Side-chain replacements in a minibinder against a DUF4325 domain

The target was a DUF4325 domain-containing protein from Cellulomonas hominis.

Target sequence: MMISLIDETGPFAENKERAKSLRTRSILPAVKRGEDVTLDFDGVYLTTQSFVHALVATAIRDYDGLDHLVFKNCDPNVRSIIEIVVSYCQENWGEGVQTPEV

Starting binder sequence: MKIIDKEEFKELVKEIYDNLIKIAKEIIKKLKELEDNKGGEKEKKELIRALKIVFADLDWLEKIYNQ

Backbone model:
Amino acid sequence: MMISLIDETGPFAENKERAKSLRTRSILPAVKRGEDVTLDFDGVYLTTQSFVHALVATAIRDYDGLDHLVFKNCDPNVRSIIEIVVSYCQENWGEGVQTPEV
Amino acid sequence: MKIIDKEEFKELVKEIYDNLIKIAKEIIKKLKELEDNKGGEKEKKELIRALKIVFADLDWLEKIYNQ
Repeated sequence: MMISLIDETGPFAENKERAKSLRTRSILPAVKRGEDVTLDFDGVYLTTQSFVHALVATAIRDYDGLDHLVFKNCDPNVRSIIEIVVSYCQENWGEGVQTPEV
Repeated sequence: MKIIDKEEFKELVKEIYDNLIKIAKEIIKKLKELEDNKGGEKEKKELIRALKIVFADLDWLEKIYNQ
């Protein structure tokens, strides 16, 4: 499935309640089915750590779902925040982190 | 996939922190230019919103770098 974040948040992906809604309605159900979720950040200029954490942390930590998360069209700043949050969620001082596609 | 150890993680955090500082400086510069030239109010609001986001991320990065 594909989620266009520009349609959910506009150019600033910062609203934590929006992230929790997407997590509950779309991301977690798909990850539990073993389905890939494409998070399309086209048009998103900035995001906060709290938004990204609310969006993906449960899927990564509780369902081992990182391999089902595909991050697309991330500007460098957005990609950097995502990478750090994902690394933090995995406590990955020795594990891999999947990078977004360009 | 890349394997990130603690030293690589801290290097990544610092790199992103420094880049966000540059972005904050550019936003502040644009806000000053708009104030001096009576620029658009909508653009000012968006820049202030962007600056708040950058500062929130900077605050978080500083905390995790020092843990």

All structures and outcomes described here were computed, and none was measured.

The first mutant, I3Y+D5Q, was predicted to bind about as avidly as the starting design, which remained the reference, meaning the best design so far. Both positions lay in the binder's N-terminal loop. Position 3 had no steady target contact with either side chain, and Q5 lost the faint contact D5 had made with target W93. Some packing by the binder's first helix on target I84 and S87 also disappeared, at no apparent cost.

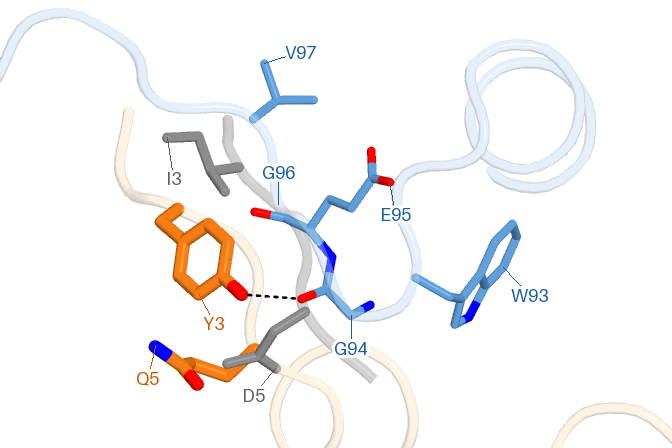
I3Y+D5Q near target W93 to V97, with old side chains in gray, new ones in orange and target residues in blue. The close-ups each come from a single predicted structure, whose polar contacts are dashed; a bond that most other predictions lack is treated as absent in the text.

With L12F+A50L, the complex was expected to be far less stable than the reference. Binder L12, in the first helix, had rested on target I84, and binder A50, in the second, on target F12. The mutant could not be placed on the target with confidence. Both replacements added bulk at existing contacts, so crowding was plausible, but neither could be singled out.

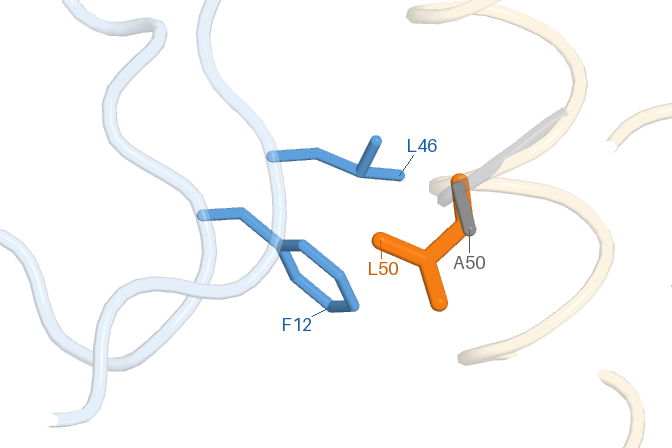
A50L beside target F12 and L46, with the mutant laid onto the earlier design's pose.

L12M scored better than the reference for predicted binding and was carried forward. Methionine lay against target I84 as leucine had, and binder W60 gained a contact with target Y88. An unbranched, flexible side chain may have kept the hydrophobic contact while letting the helices settle more closely.

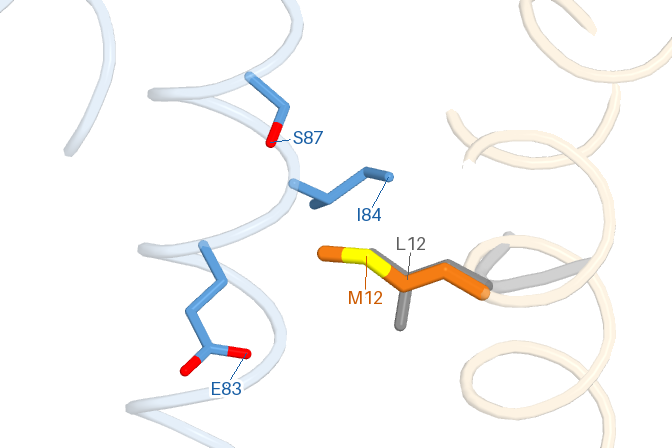
L12M with target E83, I84 and S87.

The binder with D57N was predicted to bind far less avidly than the reference. D57, in the second helix, had packed against target T48 and I81 and hydrogen-bonded to the backbone of target Q49. Asparagine gave up these contacts and bonded to the backbone of target T47 instead. Binder N19 also lost its hydrogen bond to target N77, and binder I53 and W60 lost contact with target T47 and Y88, respectively. Exchanging a carboxylate for an amide, which both donates and accepts hydrogen bonds, seemed to have shifted the fit in this model.

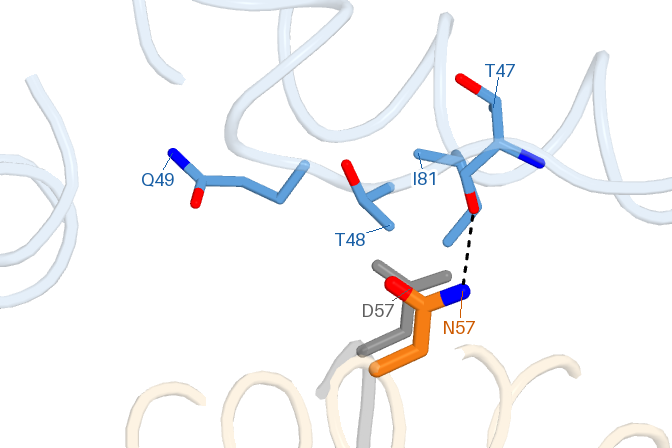
D57N with target T47, T48, Q49 and I81.

F9W gave a less stable modelled complex than the reference. F9, in the binder's first helix, had reached target I84, S87 and W93, whereas tryptophan kept only W93. Binder I53 also came away from target T47. The larger ring probably could not occupy the same space as phenylalanine.

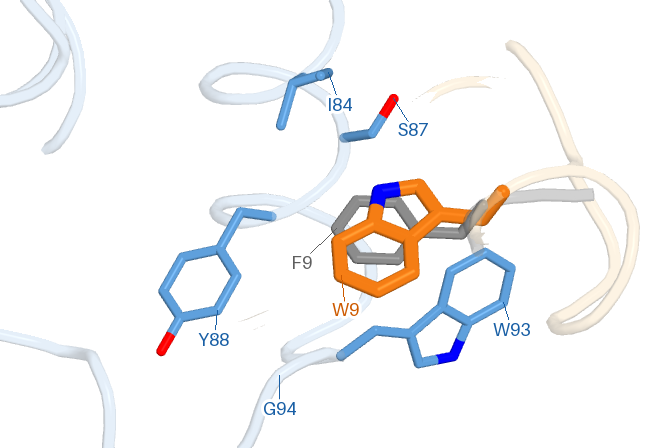
F9W with target I84, S87, Y88, W93 and G94.

Against the reference, I16Q+D57N came out about level in predicted binding and was not kept. I16, in the binder's first helix, had packed on target S80 and I84. Glutamine retained both, reached target I81, and hydrogen-bonded to target S80 and the backbone of N77. Binder N57 again bonded to the T47 backbone in place of Q49, this time keeping I81, and the same three contacts elsewhere were lost. Since D57N alone had been costly on this reference, Q16 appeared to compensate.

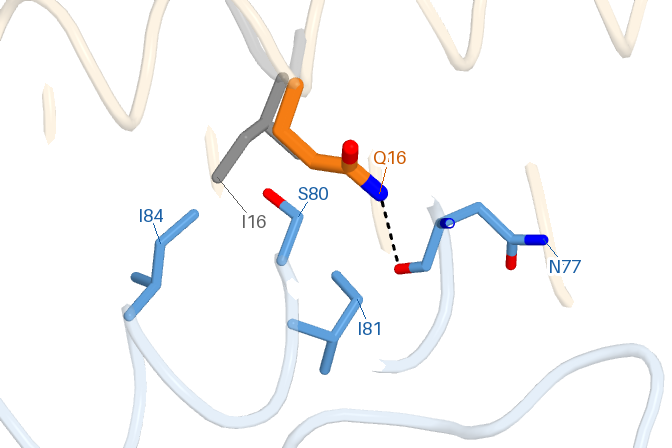
I16Q with target N77, S80, I81 and I84.

The I23R binder was expected to hold the target less tightly than the reference. I23, further along the first helix, had packed against target N77. Arginine only grazed target Y45, L46 and N77, and the hydrogen bond from binder N19 to N77 vanished. A long, charged side chain had apparently replaced a compact contact without finding a partner of its own.

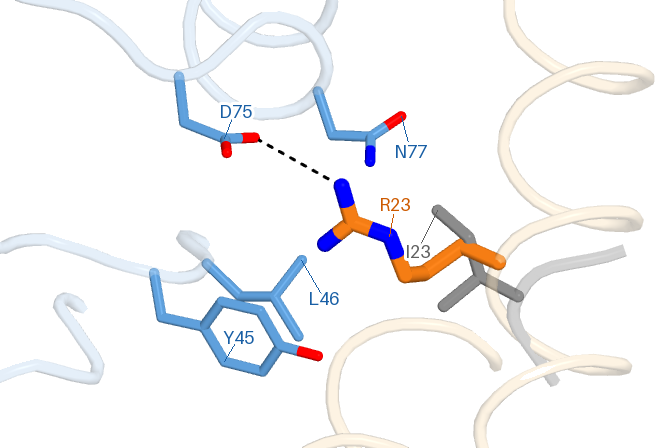
I23R with target Y45, L46, D75 and N77.

Introducing A50I made the predicted complex far less stable. Where binder A50 had sat against target F12, isoleucine left no reliable binding pose. The second helix probably approached that ring too closely to admit much more than a methyl group. This also made A50L a plausible contributor to the result for L12F+A50L.

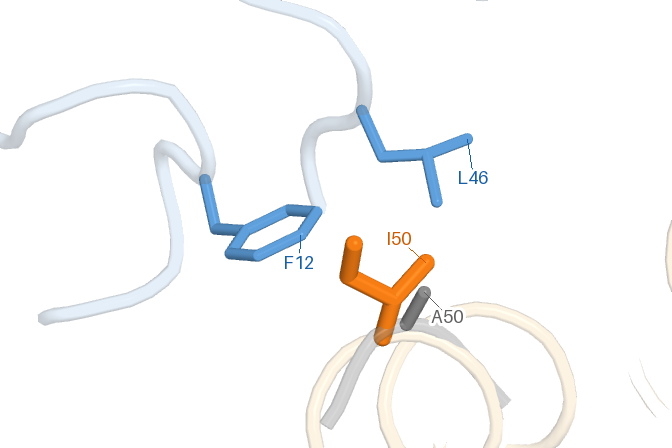
A50I beside target F12 and L46, with the mutant laid onto the earlier design's pose.

D5S+F9Y compared unfavorably with the reference in computed binding. Serine lost the marginal contact between binder position 5 and target W93, while tyrosine kept the packing of F9 on target I84, S87 and W93. These contacts did not explain the decline. The added hydroxyl might have been awkward in a largely nonpolar site, but the two replacements were not separated.

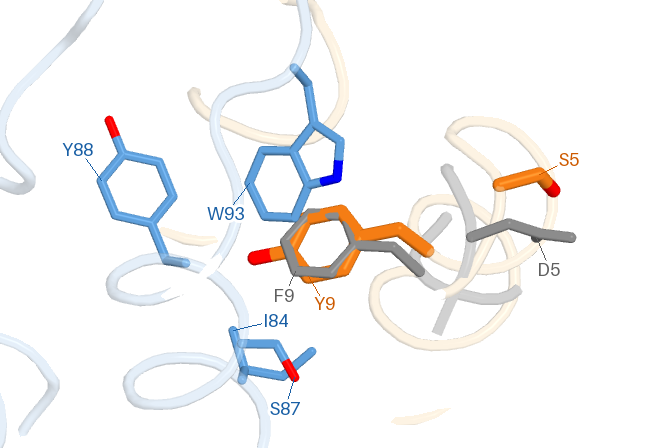
D5S+F9Y with target I84, S87, Y88 and W93.

The binder carrying K6R+E46I was predicted to bind more avidly and became the reference. In the first helix, K6 had packed on target W93, but arginine made no steady contact. In the second, binder position 46 lay against target F12 both before and after. Isoleucine offered that aromatic ring a nonpolar neighbor in place of a carboxylate, a reasonable source of the gain, although this mutant alone could not assign the credit.

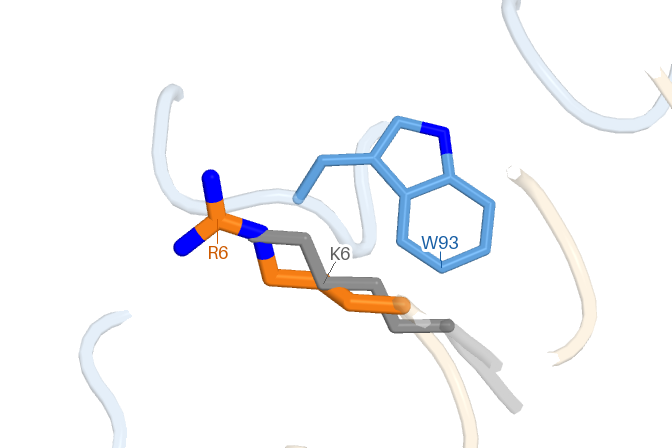
K6R with target W93.

With M1S, the complex was expected to be more stable, and the replacement was kept. Neither methionine nor serine at the tip of the binder's N-terminal loop made steady contact with the target, so the contacts left the improvement unexplained.

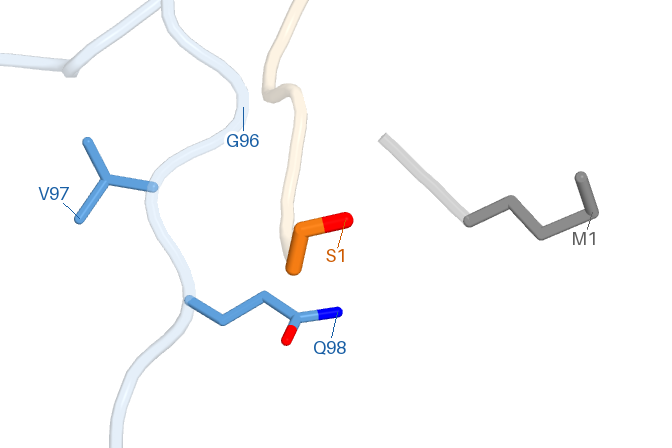
M1S near target G96, V97 and Q98, with the old binder laid onto the new pose.

D57N, made on this newer reference, was roughly equivalent to it in predicted binding, and aspartate was retained. This time binder N57 preserved the hydrogen bond to the target Q49 backbone and the packing on T48 and I81, while adding a bond to the T47 backbone. Binder I53 lost target T47, and binder V54 lost target L46. The contrast with the earlier single replacement suggested that preserving these local contacts mattered more than the charge itself, and that the effect depended on the surrounding sequence.

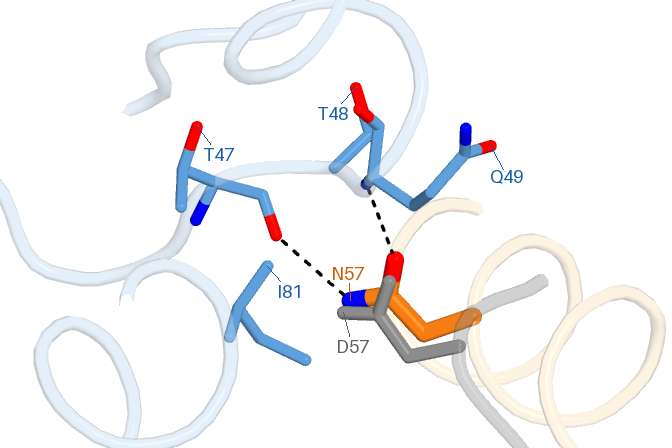
D57N with target T47, T48, Q49 and I81.

The F9I binder was predicted to bind less avidly than the reference. By now binder F9 touched target Y88 as well as I84, S87 and W93, and isoleucine held only W93. Binder I64 gained contact with W93, while binder M12 lost one with target E83. A shorter, branched side chain seemed unable to span the site as the flat ring did.

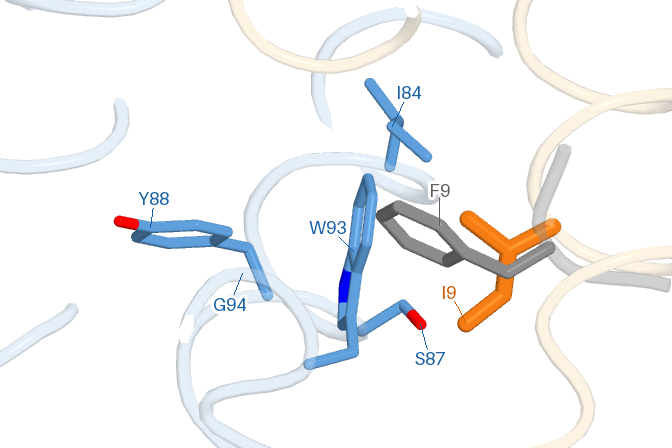
F9I with target I84, S87, Y88, W93 and G94.

Restoring lysine with R6K left the modelled complex about as stable as before, so the reference was unchanged. Binder R6 had only brushed target W93 and G94, and lysine brushed W93. With the two basic residues apparently interchangeable, E46I was the likelier cause of the gain from K6R+E46I.

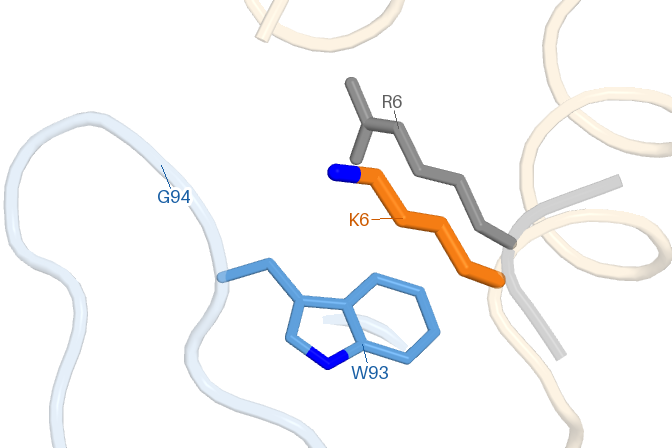
R6K with target W93 and G94.

A56I+L61W fell far below the reference in predicted binding. In the binder's second helix, A56 had made only slight contact with target T48, and L61 had packed on target I84. No dependable pose emerged for the mutant. Either enlargement could have obstructed the helix's approach or disturbed the binder's own packing.

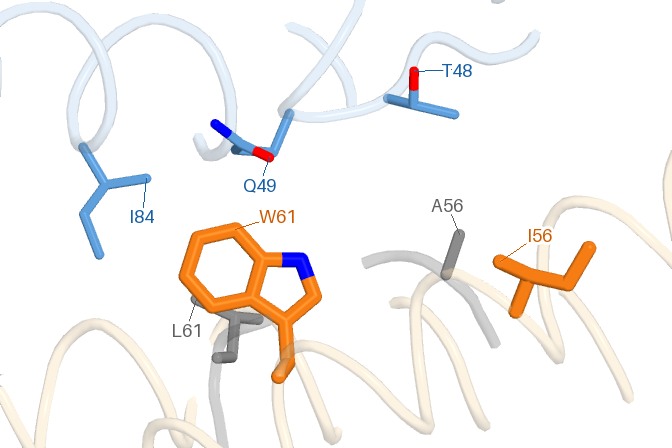
A56I+L61W with target T48, Q49 and I84.

The binder with F9S was expected to bind far less avidly than the reference. Serine kept contact with target W93 but lost I84, S87 and Y88. Binder V13 and I64 picked up contacts with W93, and binder M12 lost target E83. The same target contacts had been lost with isoleucine, so the larger penalty probably reflected how little nonpolar surface serine supplied.

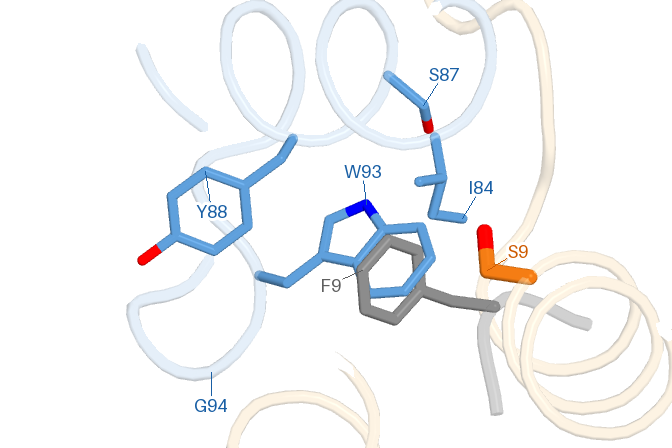
F9S with target I84, S87, Y88, W93 and G94.

With I53Q, the predicted complex was far less stable. Binder I53, in the second helix, had packed against target F12, E14, L46, T47 and T48, and the glutamine mutant had no trustworthy pose. Such an enclosed position probably needed a compact hydrophobic side chain, since burying an amide is costly unless hydrogen-bond partners are available.

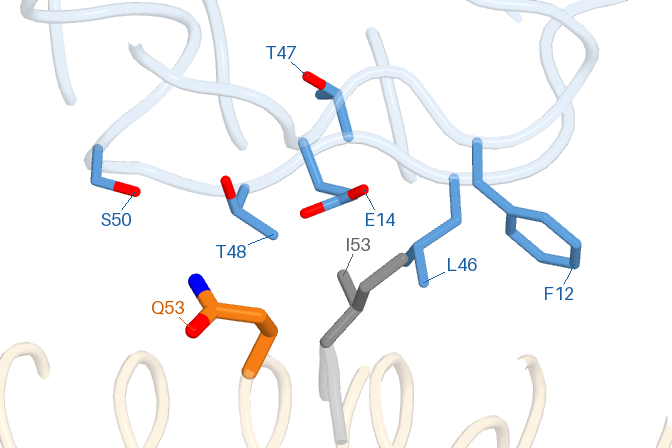
I53Q with target F12, E14, L46, T47, T48 and S50.

I16Q on its own improved on the reference in predicted binding and was kept. As before, binder Q16 preserved the packing on target S80 and I84, added I81, and hydrogen-bonded to S80 and the N77 backbone. Its methylene groups could thus cover nonpolar surface while its amide met polar partners. The binder's N-terminal loop also gained contacts, with backbone hydrogen bonds from K2 to target T99 and packing of I3 on target G96, while binder I53 lost target T47. The benefit may therefore have extended beyond position 16.

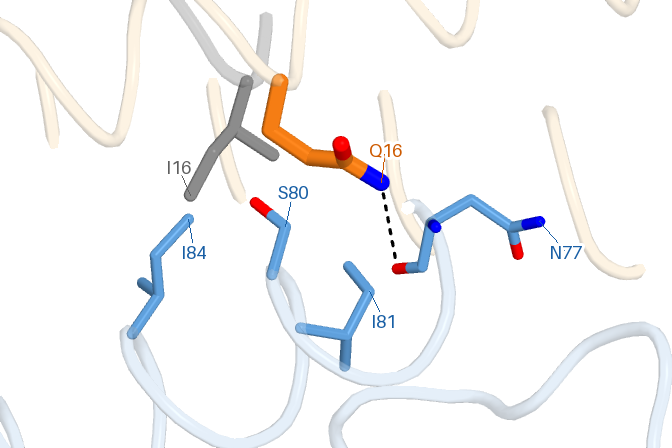
I16Q with target N77, S80, I81 and I84.

This mutant was the best design overall. It carried M1S+K6R+L12M+I16Q+E46I, had a confidently modelled interface, and was predicted to bind far better than the starting design.

Final binder sequence: SKIIDREEFKEMVKEQYDNLIKIAKEIIKKLKELEDNKGGEKEKKILIRALKIVFADLDWLEKIYNQ

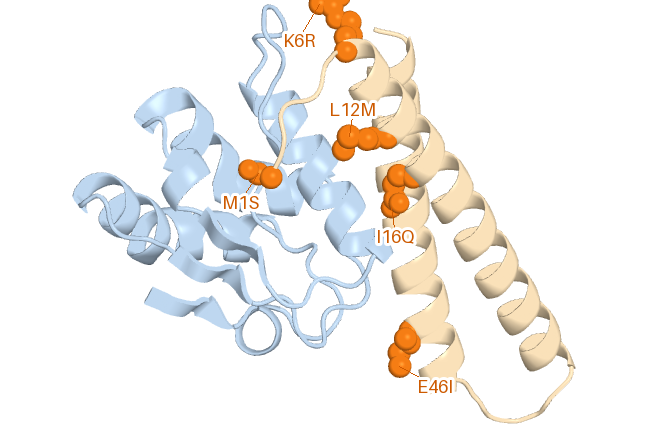
The final complex, with the target in pale blue, the binder in pale orange and side chains that differ from the start as orange spheres.

Taken together, the predictions favored hydrophobic coverage of two target regions. Around target I84, S87, Y88 and W93, they favored phenylalanine at binder position 9, where tryptophan, isoleucine and serine all fared worse. Flexible methionine suited binder position 12, and binder V13, W60, L61 and I64 completed the packing. Around target F12 and L46 to T48, they favored isoleucine at binder position 53, a small alanine at 50 and probably a nonpolar residue at 46.

Polar groups were favored where they had specific partners. Binder Q16 met target S80 and the N77 backbone, and binder D57 met the target Q49 backbone, with asparagine tolerated in some backgrounds but never an improvement. The final model also held a salt bridge from binder R49 to target E14 and backbone pairing of binder K2 and I4 with target T99 and V97, though these binder positions were never varied. The changes to avoid, on these predictions, were loss of the phenyl ring at binder position 9, arginine at 23, added bulk at 50, a polar amide at 53, and enlargement of 56 and 61 together.